Minibinder design against a bacterial NadR/Ttd14 AAA domain-containing protein

A threonine at the start of a helix offers a hydrogen-bonding hydroxyl amid the aromatic and leucine side chains of this site. It belongs to the target, a bacterial NadR/Ttd14 AAA domain-containing protein. All structures and binding outcomes here are computed predictions, not laboratory measurements.

Target sequence: MIIVNLFGAPGSGKSTGAAYIFSQLKMLGVDAELVTEFAKDKVWENNTEVLNNQTYVFGKQHFRISRCADKVDVIVTDSPLLLSAIYNHSELLGEEFNDLVAKIFKSYNSVNYFISRSKPYNPNGRLQTENESDGIADEIKTLLGRYDVKYTEVSGNTVGYDKIVEDVYRICR

Starting 68-residue minibinder: SSARSRLGGNLTPEEKEELKSLLSRMGEELREMAKTPEEKAEARRHMRTLEPFVASLGEHFDAVVAAI

A model of the two together, with the target as the first chain:
Amino acid sequence: MIIVNLFGAPGSGKSTGAAYIFSQLKMLGVDAELVTEFAKDKVWENNTEVLNNQTYVFGKQHFRISRCADKVDVIVTDSPLLLSAIYNHSELLGEEFNDLVAKIFKSYNSVNYFISRSKPYNPNGRLQTENESDGIADEIKTLLGRYDVKYTEVSGNTVGYDKIVEDVYRICR
Amino acid sequence: SSARSRLGGNLTPEEKEELKSLLSRMGEELREMAKTPEEKAEARRHMRTLEPFVASLGEHFDAVVAAI
């Protein structure tokens, strides 16, 4: 089993890319599962207070992966487990939580991609400005470097997504 | 390869105490959120996904989960 992790800032196209890659792999006959961001579900449910509890958020996100890890060949996700280290603002948990998150993330066989924004940033319907989104992209790359996570950078469009599909299909053959 | 990865292998006494302290703090955070029996069951289930990574702390981990 391999996890395809899509890293990227808001507006990079990682969620669209995850859905596209998942559907293309399924059409190629790959036994794939899509794991989306748990936090988005809570925003849509108007229950964002739970998102301040990083133990709960990480536990739920990890459970979504672990429940199918032995049942499928590929998991495609737009919410890599390592991102819990960026969102951890808990004074109670501290840096030891981030180190545990990184250890759990590295325990899975994964291929990692960073999705670069391929269009001008559109702030409509988003909580972040262009500067905030670019700052999140920098934080993600810093985190990847901090934990020595190798990744391939691709464009947030069908050209980049098709490269990922080709790479993953070649691994699964 | 070894059944003892860095997470499942031998930890120094200091590393074990740091991990025990972290697990206790994670349990405390979940207790503040999980109020109903259903919420507690979900929180325990999520914590149980960590067992392969904290196996060397078995009795402590079991106590943290039970206290949720």

On the binder's first helix, E29 hydrogen-bonds to that threonine, T55, and to target S90, while binder L22 and M26 cover target F97 and L100. The second helix runs along target G59, K60, H62 and F63 toward I104. This design is the current lead as the trials begin.

The first trial is A55P, and owing to this swap the complex is predicted to weaken. Binder A55 lies in a loop with no lasting target contact, and the variant cannot be placed reliably. Proline may restrict the loop's shape, but contacts offer no explanation. The swap is dropped.

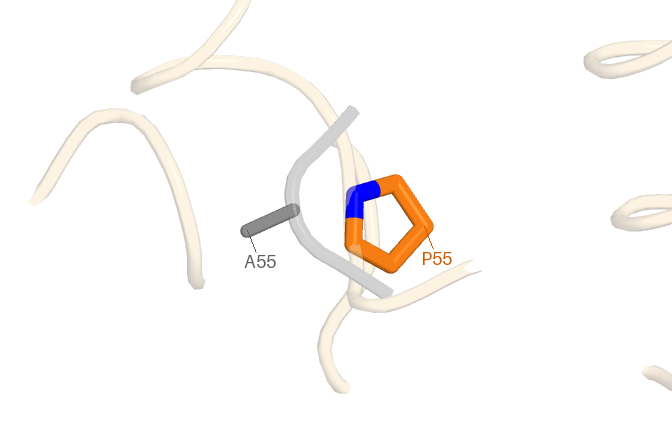
Close-up of A55P, with the old side chain gray and the new one orange; target residues, otherwise blue, are too distant to be drawn. Dashes in these pictures mark polar contacts in a single prediction; some don't hold up in repeat predictions, and the text doesn't count them.

If the binder takes on M26I, E29T and M47N, its engagement with the target will likely be impaired. In the current lead, M26 rests against target T55, F97 and L100, while binder M47 only grazes T55. The variant's position is uncertain. Shorter, branched side chains at 26 and 29 may fail to reach their partners, and none of the swaps is kept.

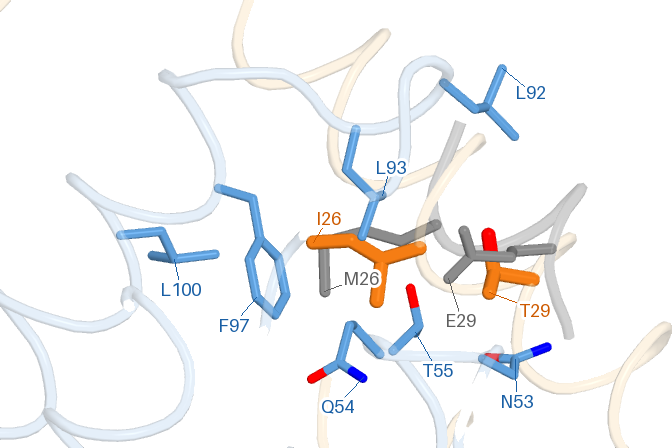
E29T and M26I, overlaid on the earlier pose, with target N53, T55, F97 and L100.

Flagging R6Y, E28P and E29K: probably looser than the current lead, by prediction. Binder R6 has no regular partner, E28 leans on target L92, and E29 bonds to target T55 and S90. No dependable arrangement emerges. Proline could distort the first helix, and lysine cannot accept hydrogen bonds as glutamate does. The current lead stays.

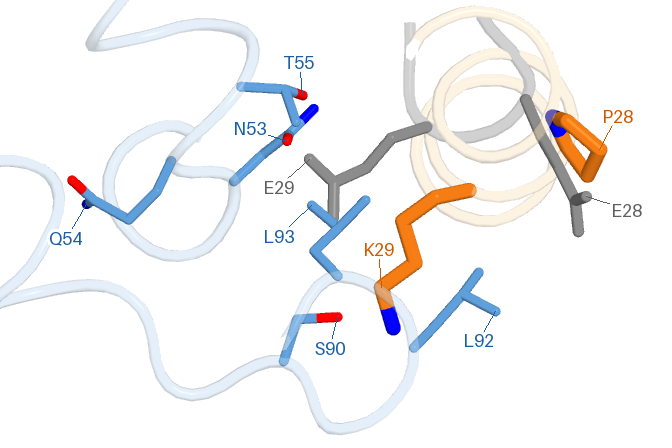
E29K and E28P beside target N53, T55, S90 and L92.

Our model suggests that E28R alone has little effect on recognition of the target. The glutamate's only partner is target L92, so its negative charge seems dispensable, although the arginine's contacts cannot be established. The current lead retains E28.

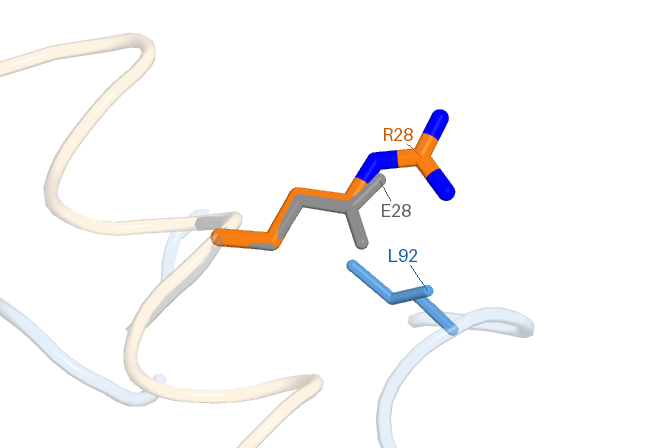
E28R beside target L92.

Owing to R25H, E29I and R45E, the complex is expected to weaken. Binder R25 bonds to the backbone of target L92 and L93 and forms a salt bridge with target E96, while binder R45 lies against target F63. The new contacts are unresolved, but histidine probably lacks arginine's reach, and an isoleucine side chain cannot hydrogen-bond. All are discarded.

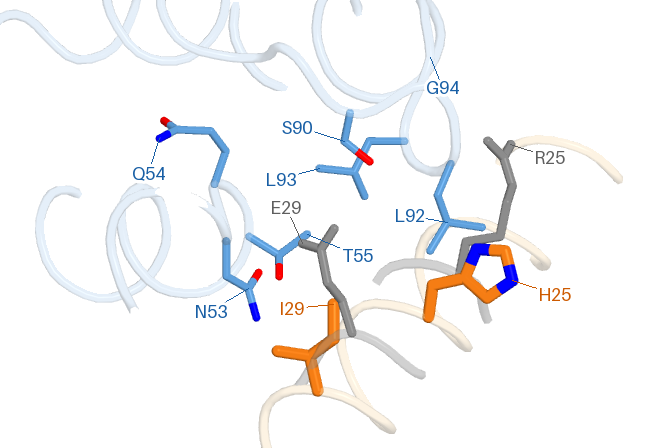
E29I and R25H near target T55, S90, L92 and L93.

If the binder takes on L22F and L30M, its predicted engagement is impaired. Binder L22 fits against target E96, F97 and L100, and binder L30 against target T55 and Y56. Without a trustworthy placement, poorer fit of the bulky ring or flexible methionine is only an inference. Both leucines stay.

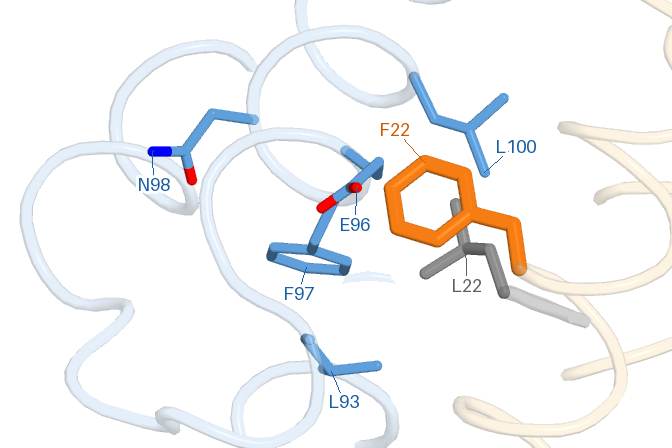
L22F among target L93, E96, F97 and L100.

Flagging L22N, M33T and L50K: expected to bind more loosely than the current lead. Besides L22's nonpolar contacts, these swaps affect M33, which covers target V50, N53 and Y56, and L50, which brushes target F58, H62 and I104. The variant settles into no clear pose. Polar replacements plausibly suit these largely hydrophobic surfaces poorly, and the set is dropped.

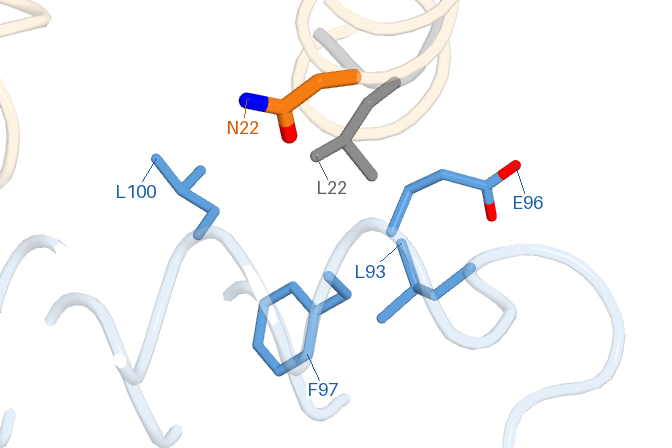
L22N, overlaid on the earlier pose, with target E96, F97 and L100.

Our model suggests that H46N enhances recognition of the target. On the binder's second helix, histidine touches target G59, K60 and F63, whereas asparagine touches only G59. A smaller side chain may sit more comfortably over the glycine, even though binder R45 now approaches the like charge of target K60. N46 enters the current lead.

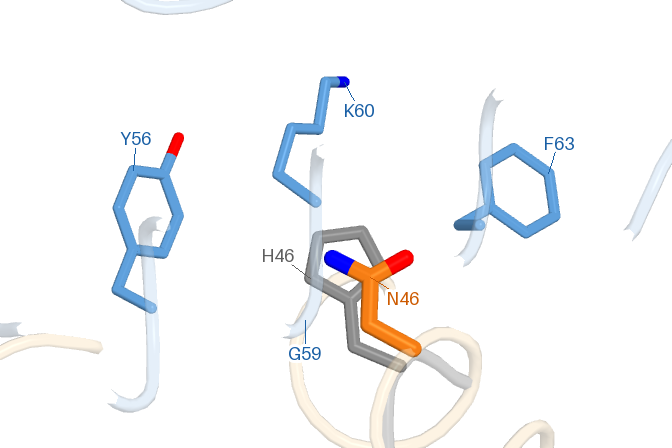
H46N facing target Y56, G59, K60 and F63.

Owing to G9E and E18R, the modelled complex strengthens greatly. Loop position 9 has no steady partner before or after, while position 18, on the first helix, begins to graze target E96. Binder M33 gains packing on target N53, and binder E29 loses packing on target T55. A positive charge near E96 may help, but such small changes hardly explain so large a gain. Both swaps carry forward.

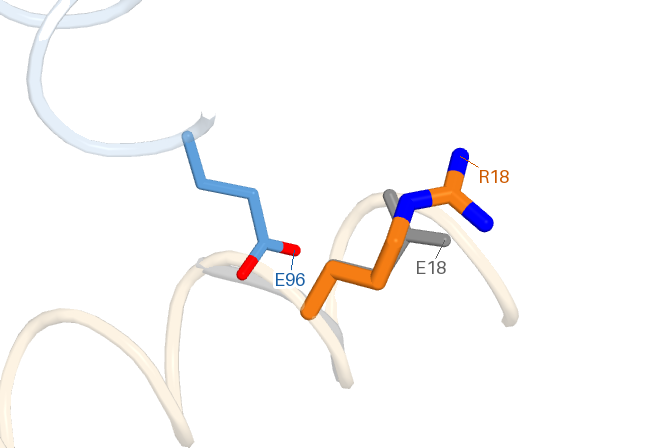
E18R beside target E96.

If the binder takes on R18E, L22W and M33P, its engagement is expected to be severely impaired. Although the variant cannot be positioned reliably, each swap has a plausible cost: negative charge returns near target E96, tryptophan may crowd target F97 and L100, and proline may disrupt the helix over target V50 and Y56. None is adopted.

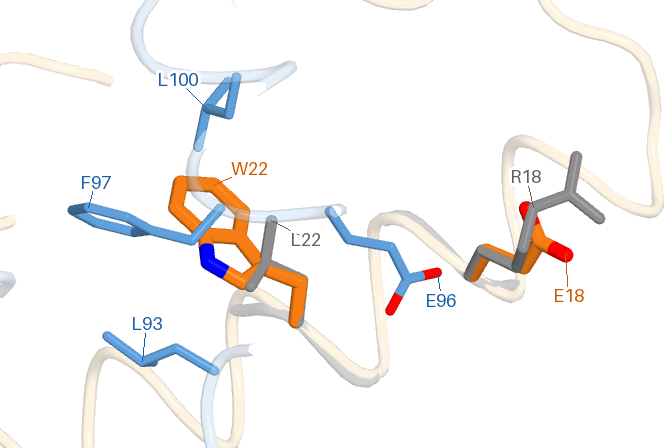
L22W and R18E, overlaid on the earlier pose, with target E96, F97 and L100.

Flagging T49W: predicted to be looser than the current lead. On the second helix, T49 hydrogen-bonds to target H62 and touches target F63, and tryptophan keeps only the latter contact. Binder R45 also leaves F63, and binder F53 leaves target S107. New bonds from binder E29 and N46 to the target backbone apparently fail to compensate, so threonine stays.

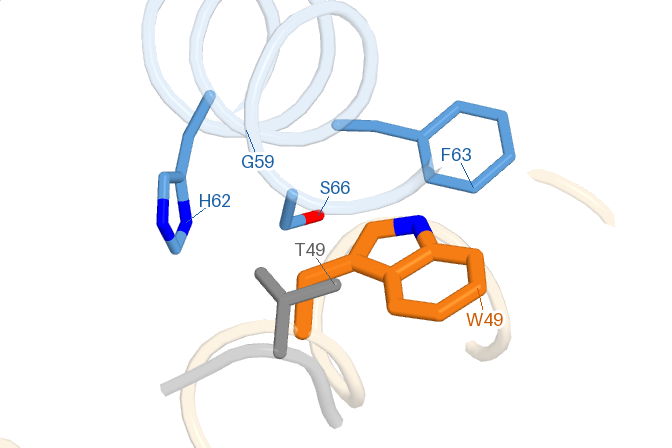
T49W near target G59, H62, F63 and S66.

Our model suggests that E28T, E29Q and F53L together leave recognition about the same. Q29 preserves the hydrogen bonds to target T55 and S90, implying that these matter more than charge. T28 gives up a faint touch on target L92. Binder L53 keeps target I104 but loses H62 and S107, perhaps offset by new packing from binder R4 and L50. The current lead is unchanged.

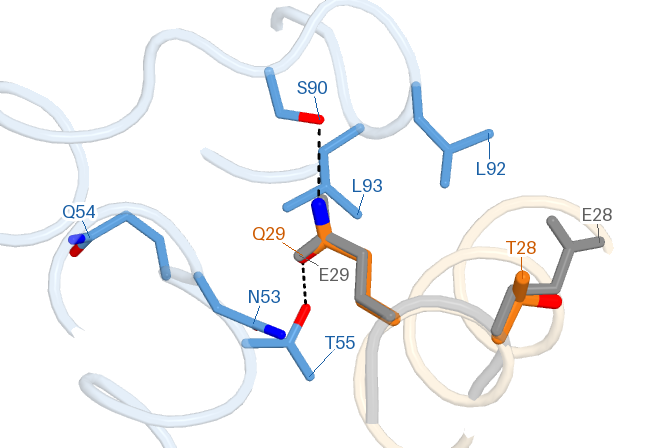
E29Q and E28T beside target N53, T55, S90 and L92.

Owing to E29K and L30M, the complex is predicted to weaken sharply. M30 retains leucine's contacts with target T55 and Y56. K29 keeps its backbone bond to target N53 but loses the bonds to target T55 and S90. That loss is the likelier cause, though neither swap is isolated. Both are rejected.

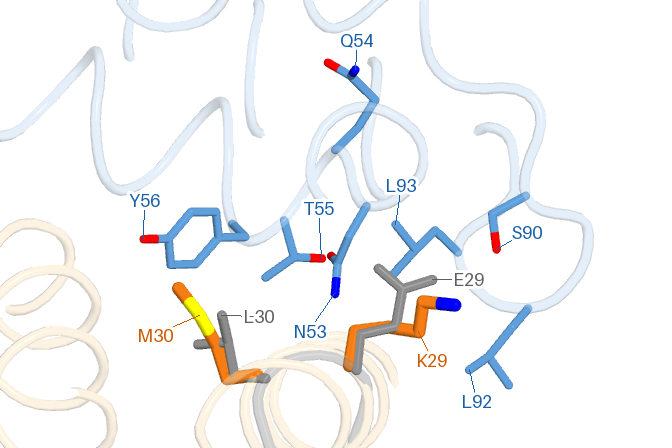
E29K and L30M near target N53, T55, Y56 and S90.

If the binder takes on S5R, L7I and G8D, its predicted engagement is enhanced. None of these loop positions holds the target steadily in the current lead. Afterward, R5 lies against target Y108 and I7 against target L100 and K103, while D8 remains free. The loop seems to extend the interface, although binder E29 loses packing on target N53. All three join the current lead.

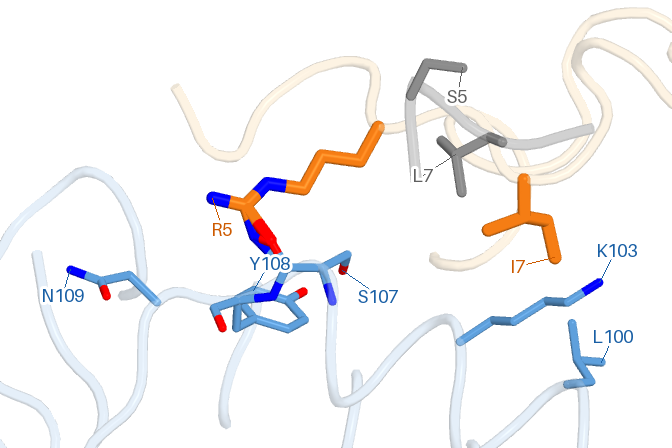
L7I and S5R with target L100, K103, S107 and Y108.

Flagging L30F and F53L: computed to be much looser than the current lead. Binder F30 keeps target T55 but loses Y56. Binder L53 keeps target I104 but loses H62, S107 and Y108, while binder R4 picks up bonds to H62 and S107. Since F53L is tolerated in an earlier combination, suspicion falls on L30F, though the loop has changed since then. Neither is kept.

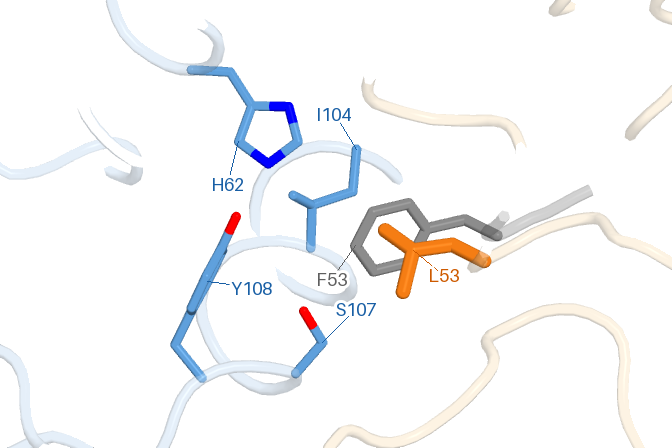
F53L among target H62, I104, S107 and Y108.

Our model suggests that L19I hinders recognition of the target. L19, on the first helix, just reaches target L100, and isoleucine loses that touch, while binder E28 and E29 gain packing on target L92 and N53, respectively. These contacts explain little, though isoleucine's branching may suit the helix less well. Leucine stays.

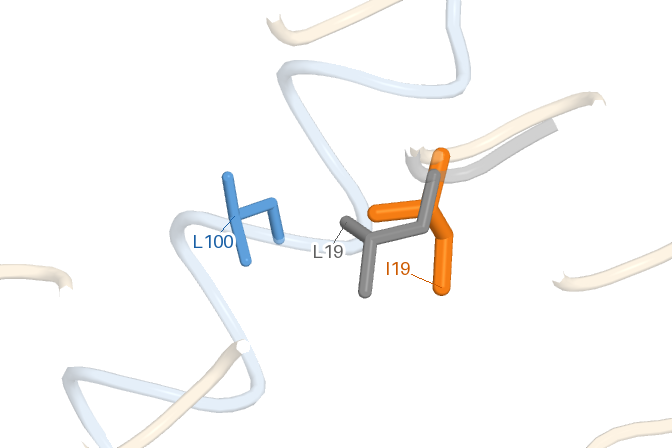
L19I beside target L100.

The best design overall carries S5R, L7I, G8D, G9E, E18R and H46N. It is predicted to bind far better than the start, with a confidently modelled interface.

Final sequence: SSARRRIDENLTPEEKERLKSLLSRMGEELREMAKTPEEKAEARRNMRTLEPFVASLGEHFDAVVAAI

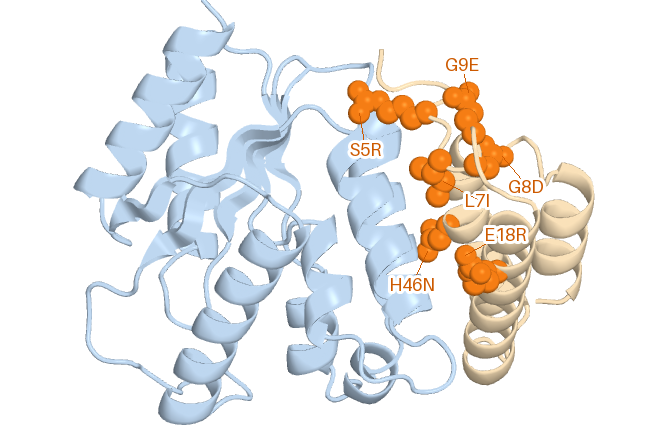
The whole final complex, with the target pale blue, the binder pale orange and side chains that differ from the start as orange spheres.

The predictions favor a first helix with aliphatic side chains: L22 and M26 over target F97 and L100, and L30 and M33 around target Y56. Position 29 appears to need a long hydrogen-bond acceptor, glutamate or glutamine, for target T55 and S90. Binder R18 and R25 suit target E96. Most of this evidence comes from combined swaps, so individual preferences remain inferences.

On the second helix, the predictions favor compact N46 over target G59 and hydrogen-bonding T49 at target H62. Binder E42 pairs with target K60, and binder F53 spreads across target H62, I104, S107 and Y108, with loop residues R5 and I7 widening the contact nearby. The predictions argue against tryptophan at 49, isoleucine at 19 and proline at 55, and more tentatively against aromatics at 22 or 30, polar replacements for the hydrophobic contacts, and proline in the first helix.